The target was a DUF1801 domain-containing protein from a Chitinophagales bacterium. Its site combined aromatic side chains on strands and loops with several positively charged residues, and the binder was an 81-residue helical miniprotein.

Target sequence: MNDLDVFFHDLPRGEKEIALRLRELVLAAAPDFEEKFSYGVPYYFRHSRITCIWPASAPGGPKRGVFIGICRGHLMSNTQGLIEMGNRMQFGLIRYYDVKEIKAEPLMEILQEAIMVDDEIFRAKKIRNRSAGKRR

Starting binder sequence: SELIERFADIFAAVFAPYFDEAQVSAFKEEYRKKLRKIAENLPPEEHYEEFKEVFIDFIEEFIDDSFQEKAIQLMEDKLAQ

In silico complex, binder last:
Amino acid sequence: MNDLDVFFHDLPRGEKEIALRLRELVLAAAPDFEEKFSYGVPYYFRHSRITCIWPASAPGGPKRGVFIGICRGHLMSNTQGLIEMGNRMQFGLIRYYDVKEIKAEPLMEILQEAIMVDDEIFRAKKIRNRSAGKRR
Amino acid sequence: SELIERFADIFAAVFAPYFDEAQVSAFKEEYRKKLRKIAENLPPEEHYEEFKEVFIDFIEEFIDDSFQEKAIQLMEDKLAQ
Repeated sequence: MNDLDVFFHDLPRGEKEIALRLRELVLAAAPDFEEKFSYGVPYYFRHSRITCIWPASAPGGPKRGVFIGICRGHLMSNTQGLIEMGNRMQFGLIRYYDVKEIKAEPLMEILQEAIMVDDEIFRAKKIRNRSAGKRR
Repeated sequence: SELIERFADIFAAVFAPYFDEAQVSAFKEEYRKKLRKIAENLPPEEHYEEFKEVFIDFIEEFIDDSFQEKAIQLMEDKLAQ
């Protein structure tokens, strides 16, 4: 059992149920996600930070339940209306208080869009770096 | 130290528009830890530039590319005050 498995296993029951379901959906969205502990919570990486799972019991967590964070929430279409931006210009989140609130299909659409955004940014950086090298 | 707390306060102000308050607090504490290590291991005349380098590293890691120039400029502006 790795450190991430221990983190999820040790969560209080209400938070654990939500967090495990979110983890399942996140890993289903991209089997090649790199799952890392970052600042006390699980983060999911491809080219950069894409999403995180933040339970109430973790530092900086919500008062209750779990949220899933969208690291570039400002770039999401949010056609599902699920992403809360608050006053934040970048980080978005979706709050869950019960595992039954998780609607897999719209959440999967959001996760897949977040993966695409990450890929597009990476591709744009790769082109810019190639162009900067040619300028000398 | 006074320089570490000045940099940490500016750090929080630069990050606050983009992230949740609790995230900014967590990032600020990690930044402060890195600055303390620098202060323990390098002479005072190197602190300012090293603190700034670490600040930029955090900006590049967490703040989206579209905001990075603005965030760096705000850091520079606040440090100049």

All interfaces here were computer models, and every effect on binding was predicted from them rather than measured.

In the starting model, binder Pro17 and Tyr18 in helix 1 made backbone hydrogen bonds with target Met89 and Phe91. Helices 2 and 3 lay against target Tyr39, while binder Asp20, Glu61, Asp64 and Asp65 formed salt bridges with target Arg88, Arg49, Arg72 and Lys125, respectively. Each step was made on, and compared with, the working design, meaning the best sequence up to that point.

Step 1 was p.Asp64Ala, and predicted affinity fell. From the loop before helix 4, binder Asp64 had paired with target Arg72 while resting against and hydrogen-bonding to target His74. Alanine kept only the backbone hydrogen bond to target Gln90, which suggested that the carboxylate's own interactions mattered. Aspartate stayed.

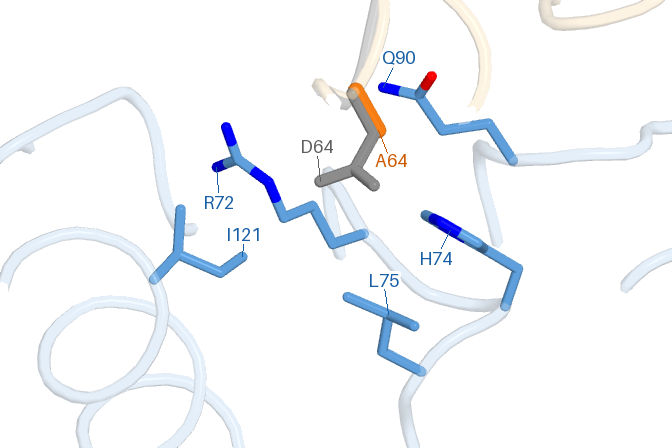
The p.Asp64Ala substitution, with the old side chain gray, the new one orange, and target Arg72, His74 and Gln90 among the residues in blue. Only one of the repeated predictions is pictured each time, with dashes for its possible hydrogen bonds; the discussion ignores those that don't recur across predictions.

In step 2, p.Asp64Thr + p.Phe67His brought a large predicted loss. No reliable binding arrangement emerged, so the new contacts were unknown. Threonine lacked the charge that had paired with target Arg72, and histidine was more polar than the helix 4 phenylalanine that had leaned on target His74 and Met89. Either could have contributed, and neither was kept.

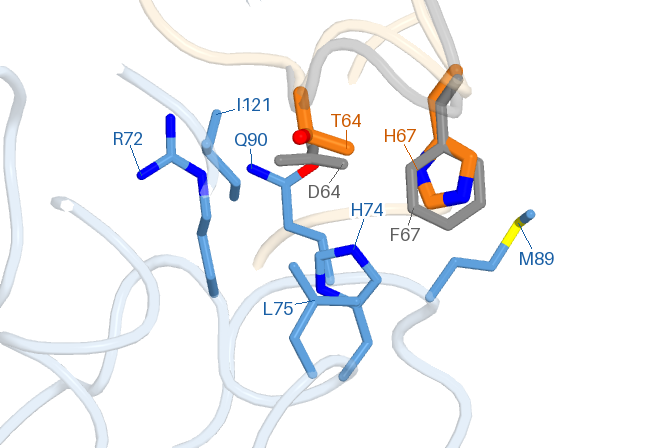
Binder p.Asp64Thr + p.Phe67His near target Arg72, His74, Met89 and Gln90.

Step 3, p.Glu61Arg + p.Asp64Ser, was strongly disfavored by the calculation. This variant could not be placed on the target with confidence either. It removed the acidic partners of target Arg49 and Arg72, and the arginine introduced into helix 3 may also have repelled Arg49. The pair was discarded.

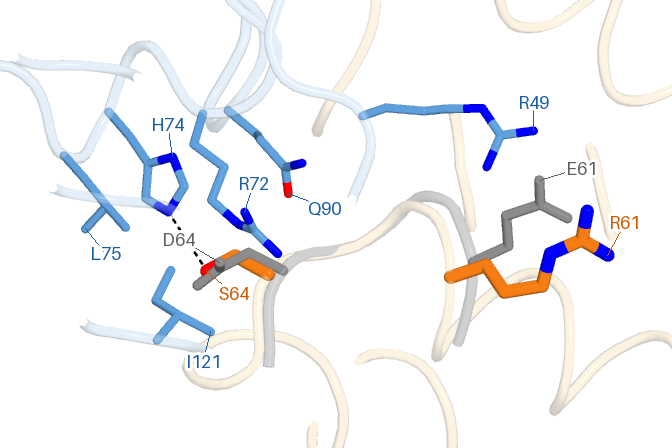
Binder p.Glu61Arg + p.Asp64Ser with target Arg49, Arg72 and His74.

With p.Phe27Leu + p.Tyr48Glu in step 4, predicted affinity fell. Leucine in helix 2 still met target Tyr39, though perhaps less effectively than an aromatic ring. Binder position 48 in helix 3 had no lasting contact with the target before or after, so any effect there was probably indirect. The contacts left the cause open, and both substitutions were dropped.

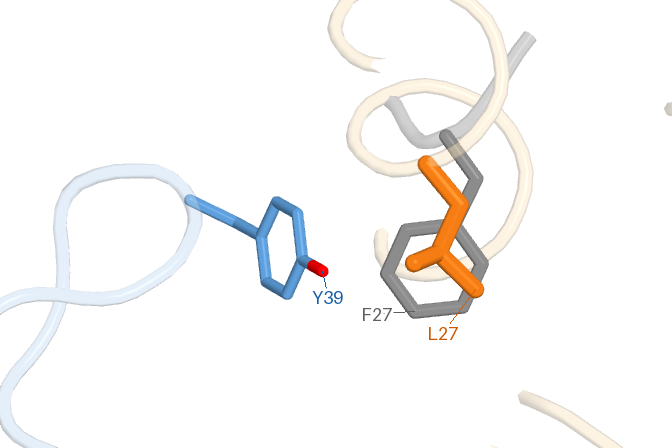
Binder p.Phe27Leu beside target Tyr39.

Step 5, p.Gln23Ala + p.Phe58Leu, was predicted to weaken binding. Binder Gln23 in helix 2 had lain against target Trp54 and Phe91, whereas alanine only grazed Trp54. Binder position 58 in helix 3 brushed target Tyr39 with either side chain. Lost coverage of the aromatic patch was a plausible cause, despite new packing between binder Asp20 and target Arg88. The starting sequence remained the working design.

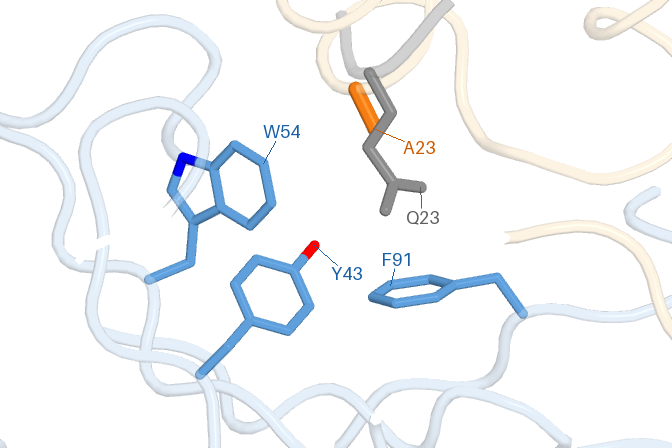
Binder p.Gln23Ala with target Tyr43, Trp54 and Phe91.

In step 6, p.Phe19Gln + p.Ile63Asp sent predicted affinity sharply down. Binder Phe19 had rested on target Gln90 and Phe91, while binder Ile63 had only skimmed Gln90. Making both hydrophobic loop residues polar may have disturbed the interface or the binder's own fold, but there was no dependable model of the complex to tell which. Neither was retained.

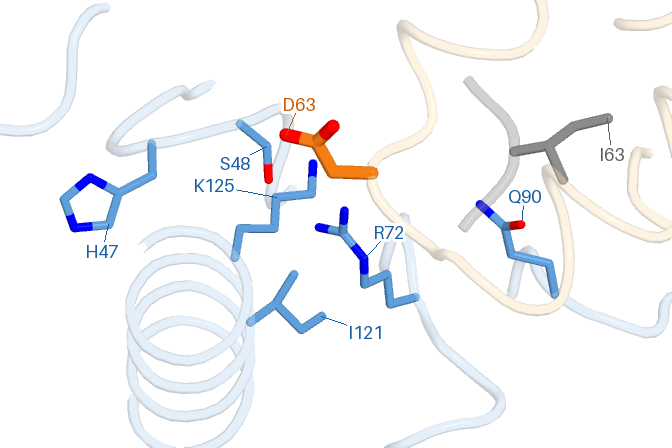
Binder p.Ile63Asp, overlaid on the earlier design's pose, near target Arg72, Gln90 and Ile121.

Step 7, p.Ala26Val + p.Ser66Gln, produced a predicted gain. In helix 2, alanine had made no consistent contact, but the larger, branched valine reached target Tyr39 and Pro59. In helix 4, glutamine hydrogen-bonded to target His74, which the shorter serine had scarcely reached. Both additions were plausible contributors, although binder Phe19 lost its packing against target Gln90. The pair entered the working design.

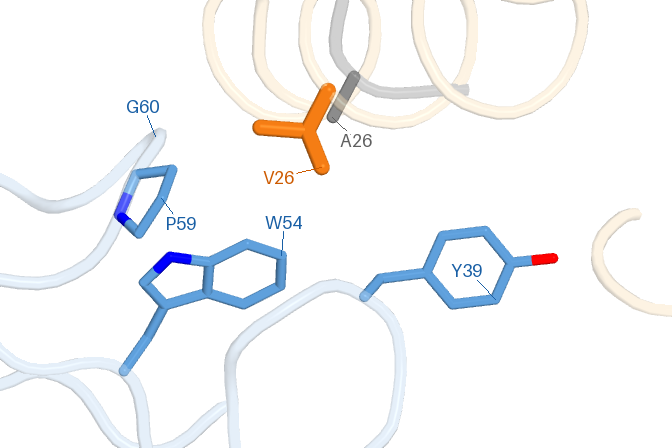
Binder p.Ala26Val among target Tyr39, Trp54, Pro59 and Gly60.

Step 8, p.Asp65Gln + p.Gln66Ser, was predicted to be harmless, leaving the ranking about the same. Helix 4 gave up the salt bridges then linking binder Asp65 to target Lys125 and Arg128, along with the new hydrogen bond to target His74, while binder Phe67 gained contact with target Gln90. The lost polar contacts therefore seemed dispensable, hinting that valine had mattered more in the previous step. The working design kept Asp65 and Gln66.

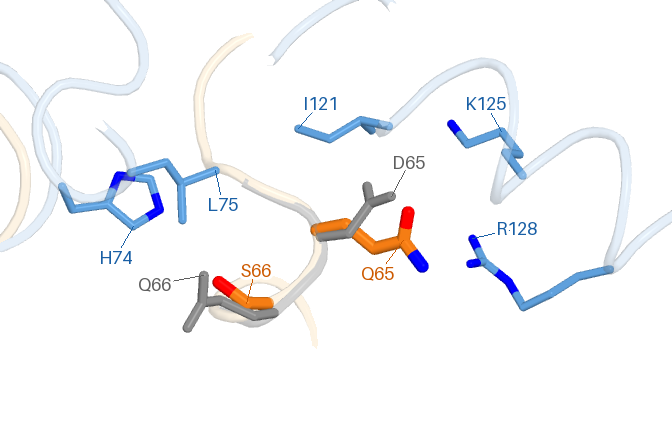
Binder p.Asp65Gln + p.Gln66Ser near target His74, Lys125 and Arg128.

For step 9, p.Asp20Glu + p.Gln23Gly was disfavored by the calculation. The longer acid in the binder's first loop preserved the salt bridge to target Arg88, and binder Phe19 regained target Gln90. Glycine, however, left target Trp54 and Phe91 and made only a glancing contact with target Gly60. As with alanine, too little side chain at binder position 23 was a likely explanation. The pair was set aside.

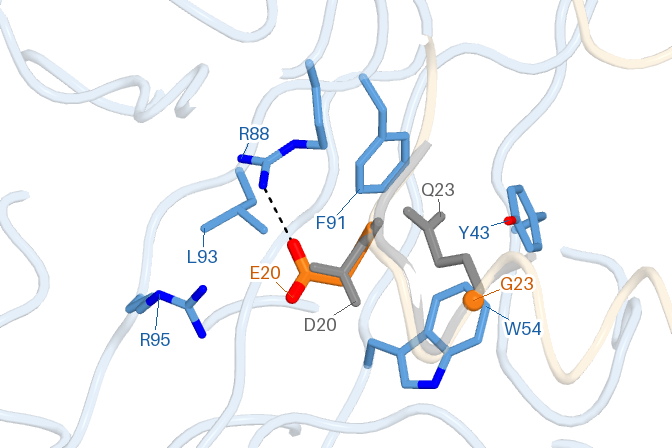
Binder p.Asp20Glu + p.Gln23Gly with target Trp54, Arg88 and Phe91.

Step 10, p.Tyr18Arg + p.Glu30Asp, was predicted to weaken binding greatly. Arginine in helix 1 kept the backbone hydrogen bond to target Phe91 and the contact with target Gln90, but lost tyrosine's packing against target Met89. The shortened acid in helix 2 still touched target Tyr39. Aromatic rings sit well against methionine, making binder position 18 the likelier source of the loss. Neither substitution was carried forward.

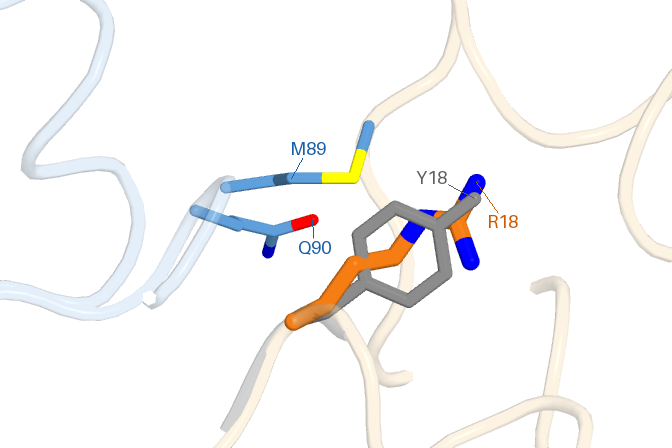
Binder p.Tyr18Arg beside target Met89 and Gln90.

With p.Gln23Pro + p.Phe62Leu in step 11, predicted affinity rose. Proline let go of target Phe91 but, unlike alanine or glycine, stayed against target Trp54, which binder Val26 now reached too. Its rigid, nonpolar ring may have suited both the tryptophan and the first turn of helix 2. In helix 3, leucine preserved phenylalanine's contacts with target Tyr39 and Arg49 and its backbone hydrogen bond to target Gln90. Their contributions could not be separated, and both joined the working design.

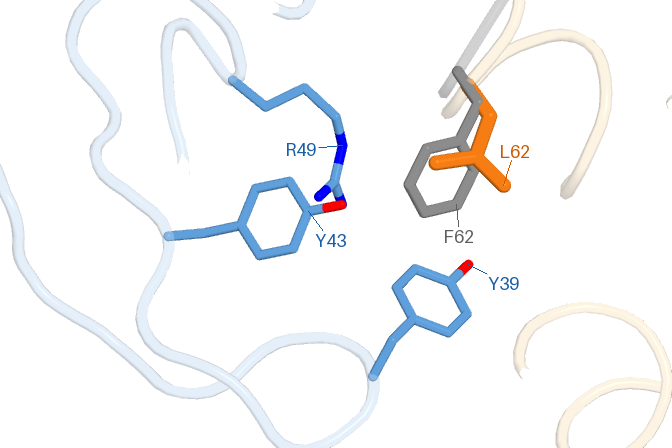
Binder p.Phe62Leu with target Tyr39, Tyr43 and Arg49.

Step 12, p.Ala22Asp + p.Glu61Thr, gave a predicted loss. Binder Glu61 had been hydrogen-bonded to target Tyr39 and lay along target Arg49 in a salt bridge, whereas the short, neutral threonine hardly reached Arg49. Aspartate in helix 2 kept alanine's contact with target Gly60. The missing glutamate interactions offered the clearer explanation, though the added charge at binder position 22 could also have had a cost. Both were dropped.

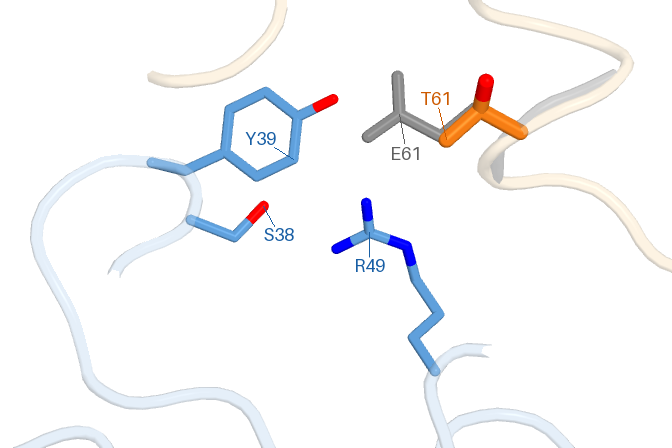
Binder p.Glu61Thr near target Ser38, Tyr39 and Arg49.

In step 13, p.Tyr18Asp + p.Ala22Gly made predicted affinity fall steeply. Aspartate still touched target Gln90, but lost the packing on target Met89 and the backbone hydrogen bonds then reaching Gln90 and Phe91. Glycine loosened the contact with target Gly60, and binder Glu61 no longer lay against target Arg49. New contacts from binder Pro17 to target Met89 and from binder Asp20 to target Arg95 evidently did not compensate. The working design was unchanged.

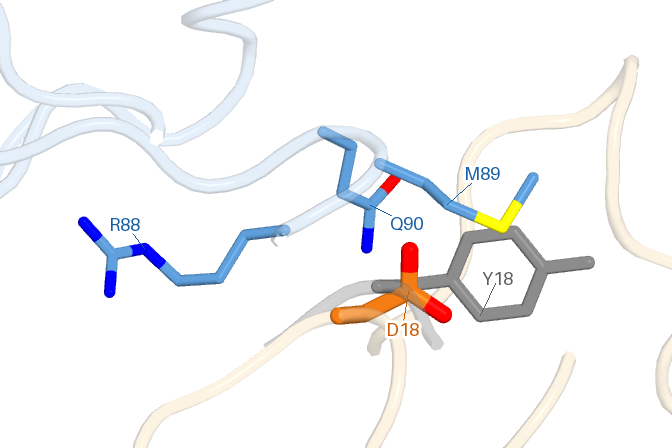
Binder p.Tyr18Asp with target Arg88, Met89 and Gln90.

Step 14, p.Pro17Ile + p.Phe27Leu, led to a large predicted loss. Isoleucine kept the backbone hydrogen bond to target Met89 and added packing there. Leucine still met target Tyr39, although binder Phe58, which had settled against that ring, lost its contact. These shifts did not readily explain so large an effect. Proline may have shaped the end of helix 1, or phenylalanine may have supported the cluster around target Tyr39. Both original residues stayed.

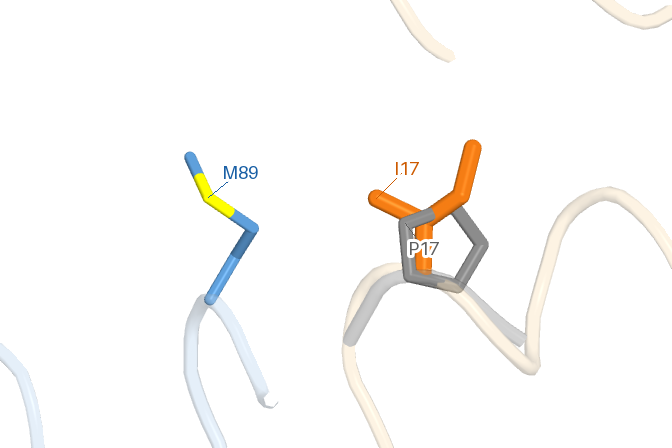
Binder p.Pro17Ile beside target Met89.

Step 15, p.Glu61Asp, left predicted affinity essentially level. The shorter acid no longer packed along target Arg49, but kept the salt bridge to it and the hydrogen bond to target Tyr39. Together with the threonine and arginine variants, this suggested that a carboxylate mattered more here than side-chain length. Glutamate remained in the working design.

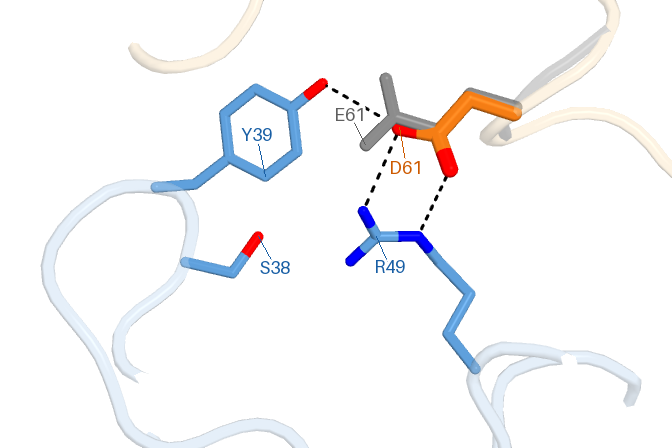
Binder p.Glu61Asp with target Ser38, Tyr39 and Arg49.

In step 16, p.Tyr18Gln + p.Phe67Asn was heavily disfavored by the calculation. Glutamine preserved the backbone hydrogen bonds to target Gln90 and Phe91 but not the contact with target Met89, and asparagine lost hold of both target His74 and Met89. Removing two aromatic neighbors from the same methionine probably cost far more than was recovered by new packing of binder Asp65 against target Lys125. The pair was discarded.

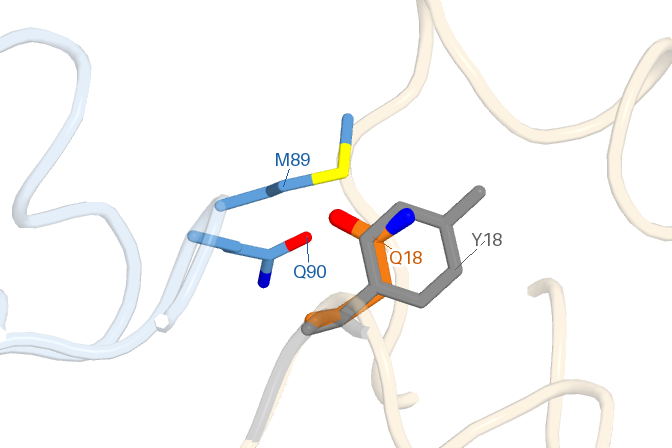
Binder p.Tyr18Gln near target Met89 and Gln90.

Step 17, p.Ala22Gly, was predicted to strengthen binding and was adopted. Glycine only brushed target Gly60, where alanine had rested, while binder Asp20 gained contact with target Leu93. Removing a methyl group near the start of helix 2 may have let the neighboring loop settle closer. Because this substitution was favored alone on the same working design, the loss in step 13 pointed to p.Tyr18Asp.

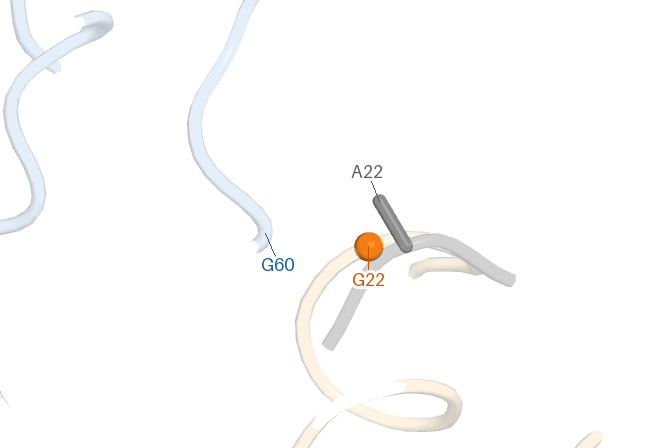
Binder p.Ala22Gly beside target Gly60.

The best design overall carried p.Ala22Gly + p.Gln23Pro + p.Ala26Val + p.Phe62Leu + p.Ser66Gln. Its predicted binding ranked far above that of the starting binder, and its interface was modelled with confidence.

Final binder sequence: SELIERFADIFAAVFAPYFDEGPVSVFKEEYRKKLRKIAENLPPEEHYEEFKEVFIDFIEELIDDQFQEKAIQLMEDKLAQ

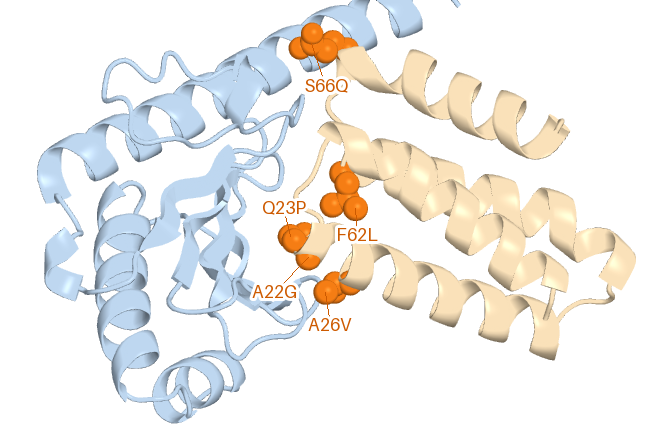
The whole final complex, with the target pale blue, the binder pale orange and the side chains that differ from the start as orange spheres.

The predictions favored a binder that covered two nonpolar areas of this target. At target Met89, they favored aromatic residues at binder positions 18 and 67, alongside backbone hydrogen bonds from positions 17 and 18. Around target Tyr39, Trp54 and Pro59, they favored compact nonpolar side chains, namely binder Pro23 and Val26, with glycine at position 22, phenylalanine retained at 27 and leucine accommodated at 62. Of these newly introduced residues, only glycine was tested alone.

They also favored aspartate at binder position 64, facing target Arg72 and His74, and either acid at position 61, facing target Arg49, whereas the polar contacts from binder positions 65 and 66 appeared optional. The changes to avoid, inferred mostly from paired substitutions, were removing the acids at 61 and 64, shrinking position 23 until it left target Trp54, and replacing binder Tyr18, Phe19, Ile63 or Phe67 with charged or more polar side chains.